Editing a minibinder against an alpha/beta hydrolase fold protein

The starting design is a 66-residue minibinder that lays its first strand alongside a strand of its target, an alpha/beta hydrolase fold domain-containing protein from an uncultured Clostridium species. All structures and binding effects described here come from computation, not from experiment.

Target sequence: MPKEKGRNNIIFQIHGGGYIVALCDPYRDTAVKYSQMVGGAEVFSVDYRVAPTNRYPAALEDAVTVYKWILEQGYDSNNIIITGDSAGGNLALATTLYLKDHNIPLPKAVIVFHLGVMQQMIFHQ

Starting binder sequence: QQDQWVFYQTEDLRFFVWRLNTDRWQELSDIRGEVVEVFLSDDGDYAIVIDENGETRVYDLRELLQ

Predicted complex (target, then binder):
């Protein structure tokens, strides 16, 4: 059966790990799990630069670079869902705000799990 | 322009929805467990949220943040 064009979400996964843990096999397994949770057909995970070797804003720069690359491949931003867990959730939100501030096409949705309580207070205050 | 949505669950399992580019956000306090699935309808009008207990909730996003 032909795949429904434009109906499958593209998942841009931003892993957690407190900005210290690089992308590794458990996080790739988590990306597949979260893609299934949000109905995504394709998953793109960013292997962002982490501390202590790299400092802010390296991780943000990497996330934005991968998101722009996804757009350059011809994917429709209205089919992109950004997901993130813990520190990756904070980065997903920061990435989204960067896209907004720079007038880069925004994702359909951002879905974040295990967001820290302090970050939630700042985000809504 | 189509609305863009932010859904997030905090470590204490409180679940929120925010309409991006606005100051319109709301806690979905009937969510009581860890969320395992979030689906958006093709038209962006509805969100389907499923928790770890298999409980399914449907939200009309057009009404939620009125």
């Amino acid at each position: 059966m032909p795949k429904e064009k434009g109906r499958n979400n593209i998942i841009f996964q931003i892993h957690g790990g407190g900005y210290i843990v690089a992308l590794c096999d458990p996080y790739r397994d988590t990306a597949v799990k979260y893609s299934q949770m949000v109905g995504g057909a394709e998953v793109f995970s960013v292997d962002y630069r982490v501390a202590p070797t790299n400092r802010y804003p390296a991780a943000l720069e990497d996330a934005v670079t991968v998101y722009k690359w996804i757009l350059e491949q011809g994917y429709d931003s209205n089919n992109i869902i950004i997901t993130g867990d813990s520190a990756g959730g904070n980065l997903a939100l920061a990435t989204t705000l960067y896209l907004k501030d720079h007038n880069i096409p925004l994702p359909k949705a951002v879905i974040v799990f295990h967001l820290g309580v302090m970050q939630q207070m700042i985000f809504h205050q | 322009q189509q609305d863009q949505w932010v859904f997030y669950q905090t470590e204490d399992l409180r679940f929120f929805v925010w309409r991006l580019n606005t100051d319109r956000w709301q806690e979905l306090s009937d969510i009581r467990g860890e969320v395992v699935e979030v689906f958006l309808s093709d038209d962006g009008d509805y969100a389907i949220v499923i928790d770890e207990n298999g409980e399914t909730r449907v939200y009309d996003l057009r009404e939620l943040l009125q």

Binder residues W5, F7, Q9 and E11 form backbone hydrogen bonds along the target stretch from K108 to L115. Binder Y8, T10, F16, W18 and W25 meet the target helix bearing Q120, F123 and H124, while the binder's fourth strand lies against target M37, V38 and I111. Each candidate is made from, and compared with, the parent sequence, meaning the best design up to that point. Edits always refer to the binder.

With Q2I, W18Y, N21Q and E37L, predicted binding comes out about equal to that of the parent sequence. On the fourth strand, leucine keeps the glutamate's contact with target M37 and adds target Y34, both suitable partners for a nonpolar side chain. Binder Y18 still meets target F123, and I2 only grazes target N78. Binder Q21 lets go of target K100, which binder L20 and D23 now engage. These changes bring no net gain, and the edits are not kept.

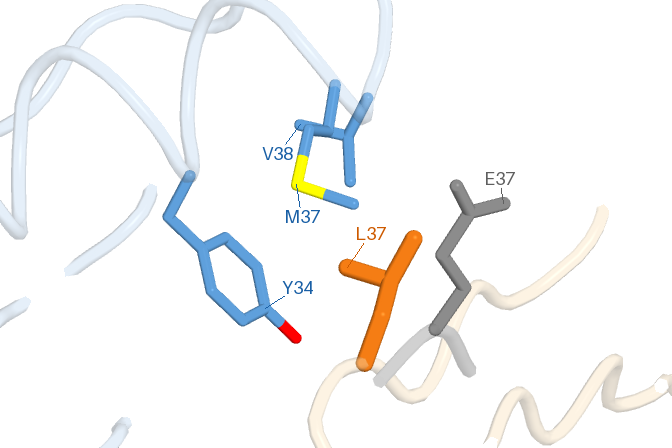
E37L near target Y34, M37 and V38, with the old side chain in gray, the new one in orange and target residues in blue. Throughout, dashed lines are the polar contacts of just the one model drawn; the text follows the consensus of the predictions, so the two can differ.

Relative to the parent sequence, D3N, E11I, D12L and F39Y together are predicted to bind worse. In the loop after the first strand, I11 keeps the backbone bond to target L115 but no longer rests against L115 and G116. Binder L12 loses a faint contact with target V117, Y39 leaves target V38, and N3 stays marginal. The hydrogen bond from binder E34 to target H114 also goes, as does the contact of binder T10 with target Q120. No single edit can be blamed.

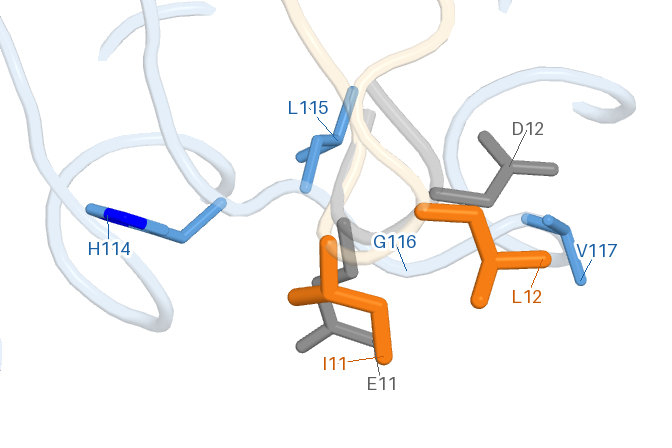
E11I and D12L beside target H114, L115, G116 and V117.

The pair E37A and F39L appears in the model to impair binding. Alanine no longer reaches target M37, and leucine only brushes target V38, where phenylalanine sat firmly. Shrinking both side chains at once probably leaves the fourth strand with too little surface against this helix.

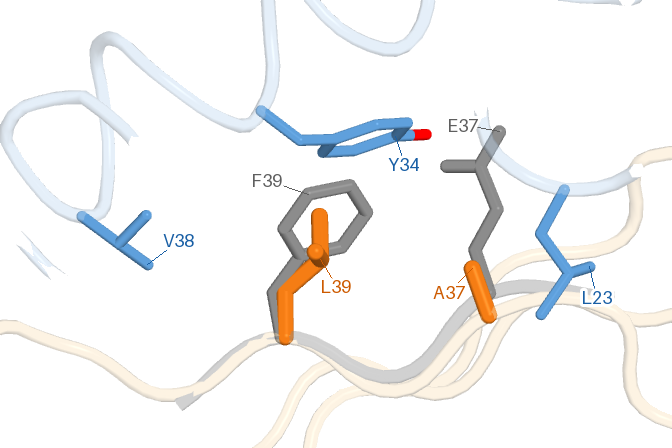
F39L and E37A near target Y34 and V38, with the old binder laid onto the new pose.

For F7Y with F16I, the computed call is strongly unfavorable. In the parent, binder F7 pairs through its backbone with target V110 and V112, and binder F16 on the second strand leans against target Q120. The candidate yields no reliable pose, so its contacts cannot be read. A hydroxyl added in nonpolar surroundings and the loss of a ring are both plausible costs.

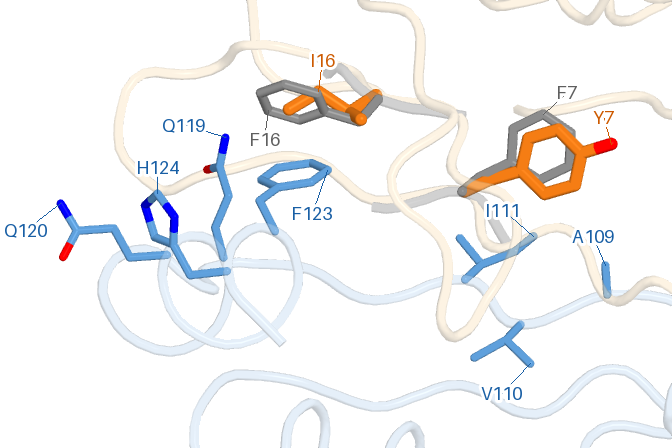
F7Y and F16I with target A109, V110, I111, Q120, F123 and H124.

With W5L and D42Y, predicted binding comes out far weaker than for the parent sequence, and the model cannot place the binder with confidence. Binder W5 had made backbone bonds to target K108 and V110, while D42, in a loop, had no lasting target contact. Leucine offers the same backbone groups, so any harm at position 5 may come from losing the large ring that could steady the strand.

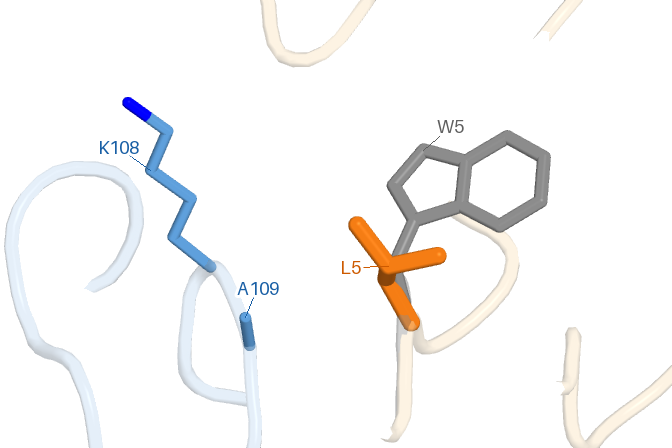
W5L beside target K108 and A109.

Relative to the parent sequence, W5N with F16L is expected to bind far worse. Again no dependable pose emerges. Two aromatic side chains are removed, one from the strand pairing with target K108 and V110 and one from against target Q120. Asparagine also tends to favor strands less than tryptophan does, though the two edits cannot be separated.

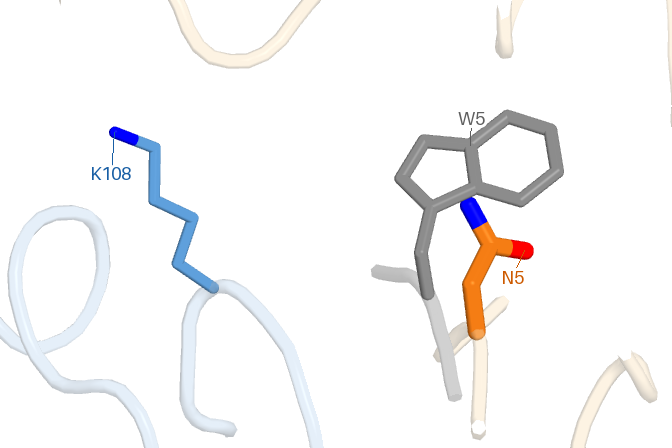
W5N next to target K108.

Q9Y with E37G appears to impair predicted binding severely, leaving the pose uncertain. Binder Q9 had bonded through its backbone to target V112, H114 and L115, and binder E37 had touched target M37. A bulky ring could crowd the paired strands, and glycine both removes a side chain and tends to loosen a strand.

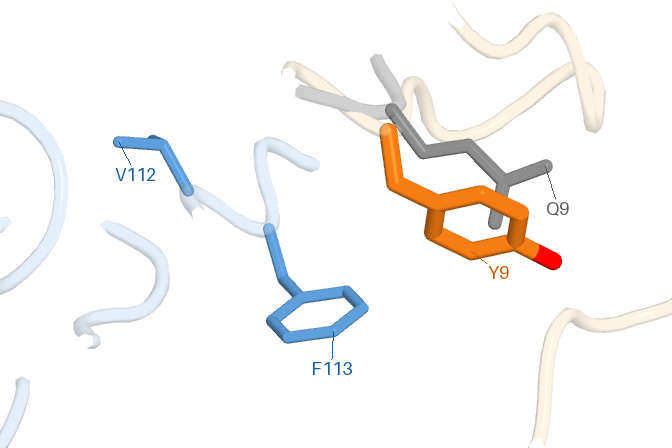
Q9Y beside target V112 and F113.

F7H is evaluated alone, and the predicted effect is strongly unfavorable. The pairing of binder F7 with target V110 and V112 gives way to a complex the model cannot settle. Histidine retains the backbone and a flat ring but is smaller and more polar. Taken with the earlier tyrosine, this suggests that the position, set against a nonpolar target strand, suits a purely hydrophobic ring.

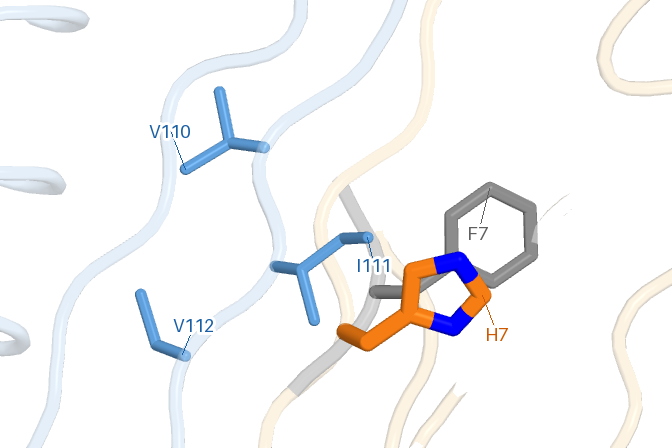
F7H alongside target V110, I111 and V112.

With Q9N and F16L, modelled binding comes out weaker than for the parent sequence. The edits fall at the backbone pairing with target V112, H114 and L115 and at the contact with target Q120, but no trustworthy pose shows what becomes of either. Each replacement of binder F16 has accompanied a loss, although always alongside another edit.

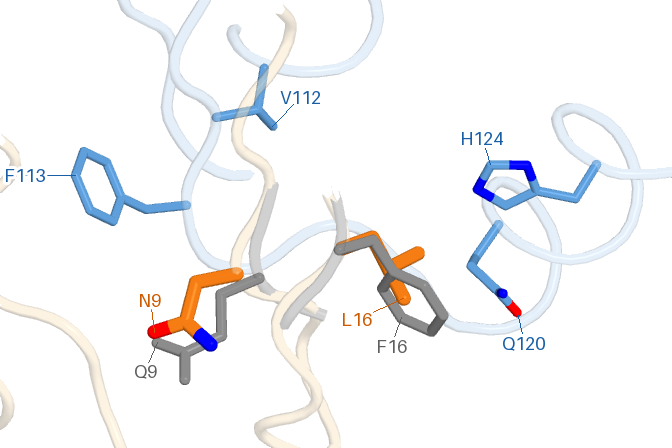
Q9N and F16L near target V112, F113, Q120 and H124, with the variant laid onto the earlier design's pose.

Relative to the parent sequence, G44N is predicted to bind far better. The glycine, in the loop after the fourth strand, made no lasting contact. Asparagine lies against target K108 and hydrogen bonds to both its backbone and its side chain, and binder S41 and D42 gain backbone-mediated bonds to the same lysine. An amide can both donate and accept hydrogen bonds, and it seems to organize the whole loop around K108. G44N is carried forward into the parent sequence.

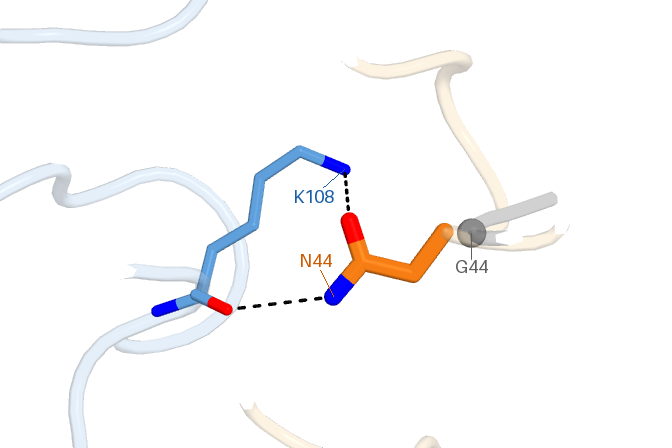
G44N beside target K108.

E11K appears to impair binding in the prediction. Like isoleucine before it, lysine keeps the backbone bond to target L115 and the contact with target H114, but stops nestling against L115 and G116. Binder Y8 also slips from target Q120 and H124 toward F123. Since a neutral replacement shows the same local loss, the fit of glutamate may matter as well as its charge.

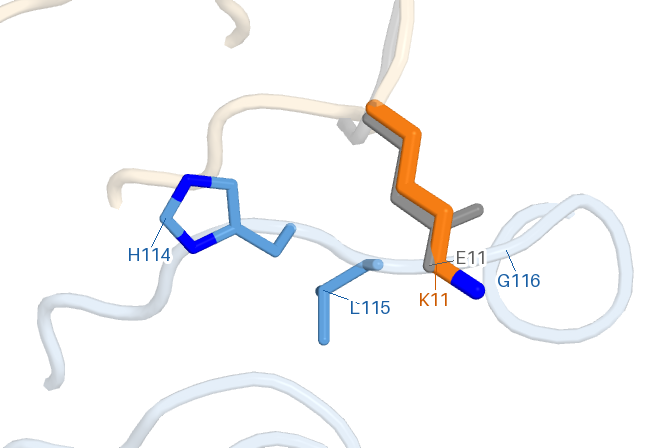
E11K with target H114, L115 and G116.

For Q2M with Q4N, near the binder's N-terminus, the computed call is favorable. The flexible, nonpolar methionine settles against target N78 and K108, which glutamine only skimmed. Binder N4 gives up target K108 but stays on L106 and adds a hydrogen bond to the backbone of P107. Elsewhere, binder W18 reaches target L97 and binder L20 bonds to target K100, while F7 and N21 of the binder lose contact with target I111 and K100, respectively. A better anchored terminus may explain the gain, and both edits are carried forward.

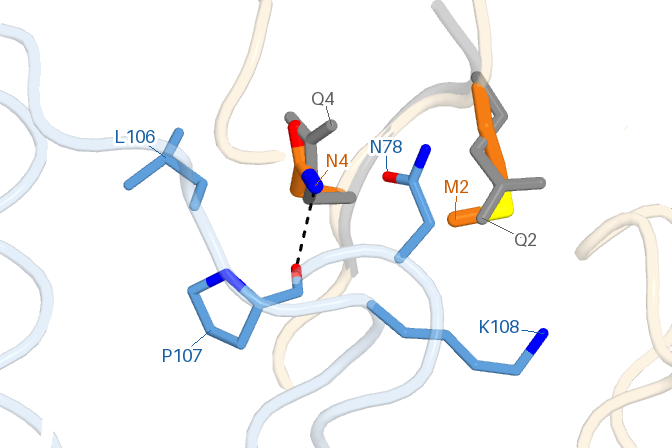
Q4N and Q2M among target N78, L106, P107 and K108.

With N4T, E37L, F39L and D42E, predicted binding comes out stronger than for the parent sequence. Binder T4 keeps the hydrogen bond to target P107 and now leans on that proline instead of L106. Binder L37 covers target Y34 and M37, and binder V38 gains a backbone hydrogen bond to target Y34. Binder L39 holds target V38, and E42 preserves the bond to target K108. All four edits are kept, with the credit shared. E37L earlier belonged to a neutral candidate and F39L to a weaker one, so their value may depend on the accompanying edits.

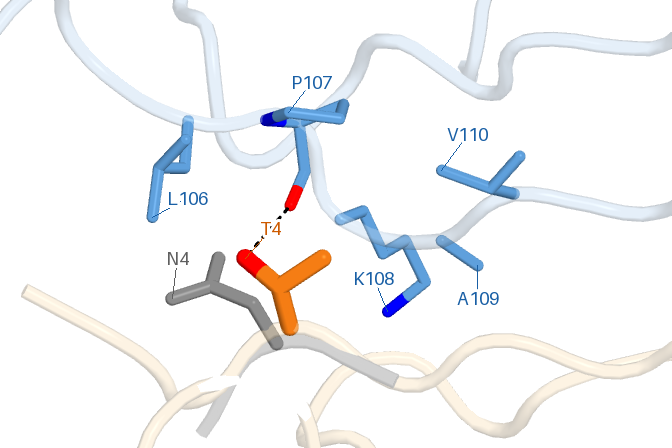
N4T beside the target stretch from L106 to V110.

Relative to the parent sequence, Y8H with L40Q is expected to bind far worse. Binder Y8 spans from target V112 and L115 to Q120 and H124, hydrogen bonding to the latter pair. The shorter histidine stays with V112 and L115, bonding to the L115 backbone, but no longer reaches the helix. Binder E11 also loses its backbone bond to target L115. Binder Q40 makes closer contact with target K108, yet the lost bridge from strand to helix probably counts for more.

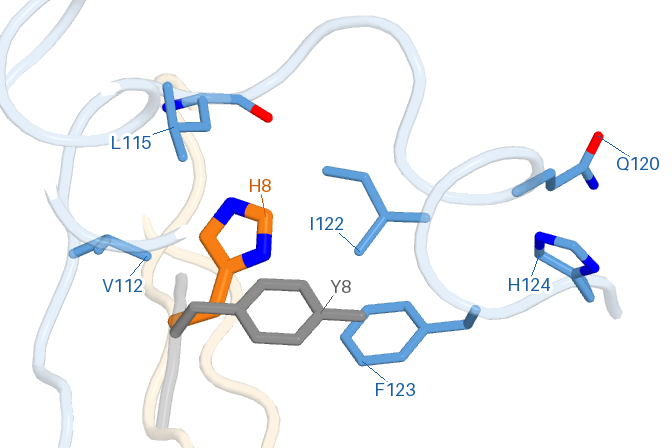
Y8H with target V112, L115, Q120, F123 and H124.

E34Y appears to weaken modelled binding. The glutamate, in a binder loop, hydrogen bonds to target H114, whereas tyrosine simply lies against H114 and G116. Binder E11 and L13 pick up contacts with that histidine, but binder Y8 loses its hold on target L115 and Q120. The ring seems to add local contact at the expense of a polar bond and the seating of Y8.

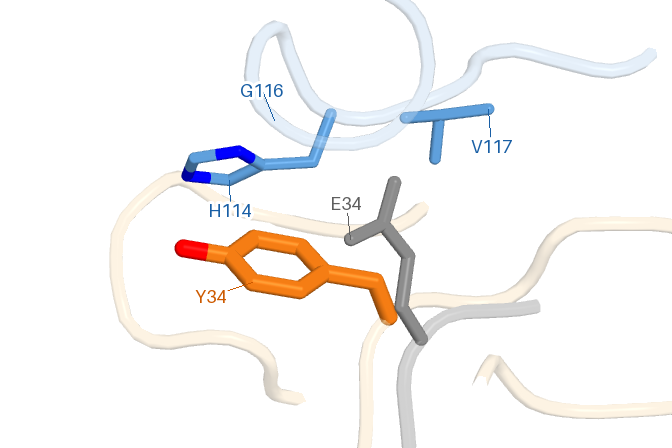
E34Y near target H114, G116 and V117.

V36M is evaluated on its own, and the predicted effect is neutral. Both side chains at this fourth-strand position only skim target Y34, M37 and F113. The extra length finds no new contact, and the parent sequence keeps valine.

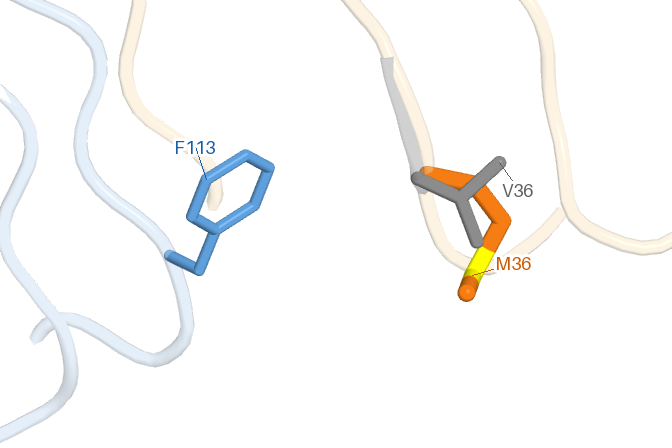
V36M near target F113.

With Q9S and E42D, computed binding comes out about equal to that of the parent sequence. Serine keeps the pairing with target V112, H114 and L115 and adds a hydrogen bond to the H114 backbone, while binder D42 bonds to target K108 as the glutamate did. Binder T10 loses target Q120, and binder L20 loses its bond to target K100. Position 9 evidently need not be glutamine, so the earlier losses involving tyrosine and asparagine may reflect those particular side chains or their partner edits. Neither edit is kept.

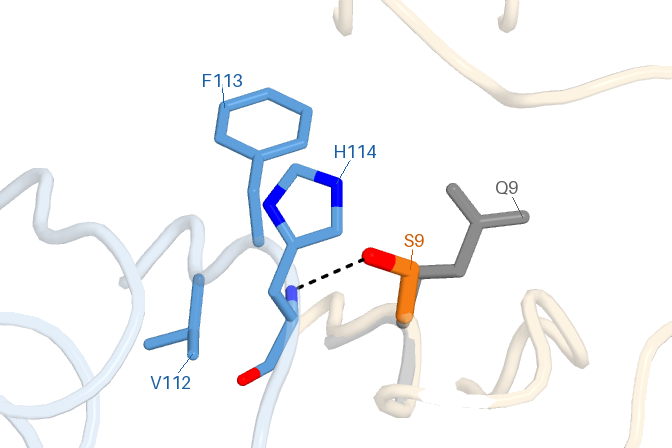
Q9S beside target V112, F113 and H114.

Relative to the parent sequence, F7V with E11P is predicted to bind far worse. Proline still touches target H114, L115 and G116, but it has no backbone amide hydrogen, and the bond to L115 disappears. Valine maintains the pairing with target V110 and V112 while giving up the ring. Binder Y8 loses its bond to target Q120, and binder W18 leaves target L97 and H124. Either edit could be responsible for loosening the interface.

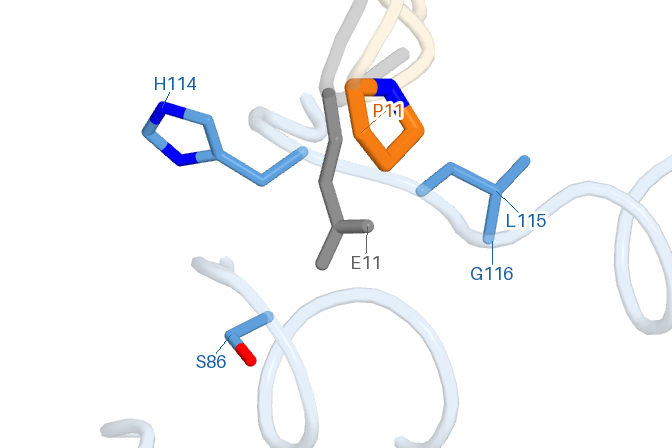
E11P with target S86, H114, L115 and G116.

The best design overall carries Q2M, Q4T, E37L, F39L, D42E and G44N. It has a confidently modelled interface and is predicted to bind far better than the starting design.

Final binder sequence: QMDTWVFYQTEDLRFFVWRLNTDRWQELSDIRGEVVLVLLSEDNDYAIVIDENGETRVYDLRELLQ

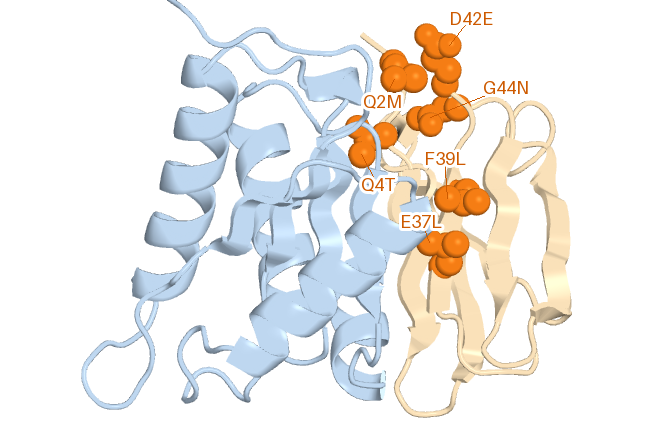
The whole final complex, with the target in pale blue, the binder in pale orange and the side chains that differ from the start as orange spheres.

For this target, the predictions favor unbroken backbone pairing between binder positions 5 to 11 and target K108 to L115. Within that stretch they favor phenylalanine at 7, a tyrosine at 8 long enough to reach target Q120 and H124, and glutamate at 11, with glutamine or serine acceptable at 9. Binder W5 and F16 also look worth keeping, although neither was changed alone, and binder E34 supplies a useful bond to target H114.

The clearest predicted gain comes from asparagine at binder position 44, hydrogen bonding to target K108. As parts of combined edits, the predictions also favor methionine at 2, a small hydrogen-bonding side chain at 4 facing target P107, and leucines at 37 and 39 against target Y34, M37 and V38. They argue against polar rings at 7, lysine or proline at 11, tyrosine at 34, and combinations that shorten the side chain at 8 or reduce 37 to alanine or glycine.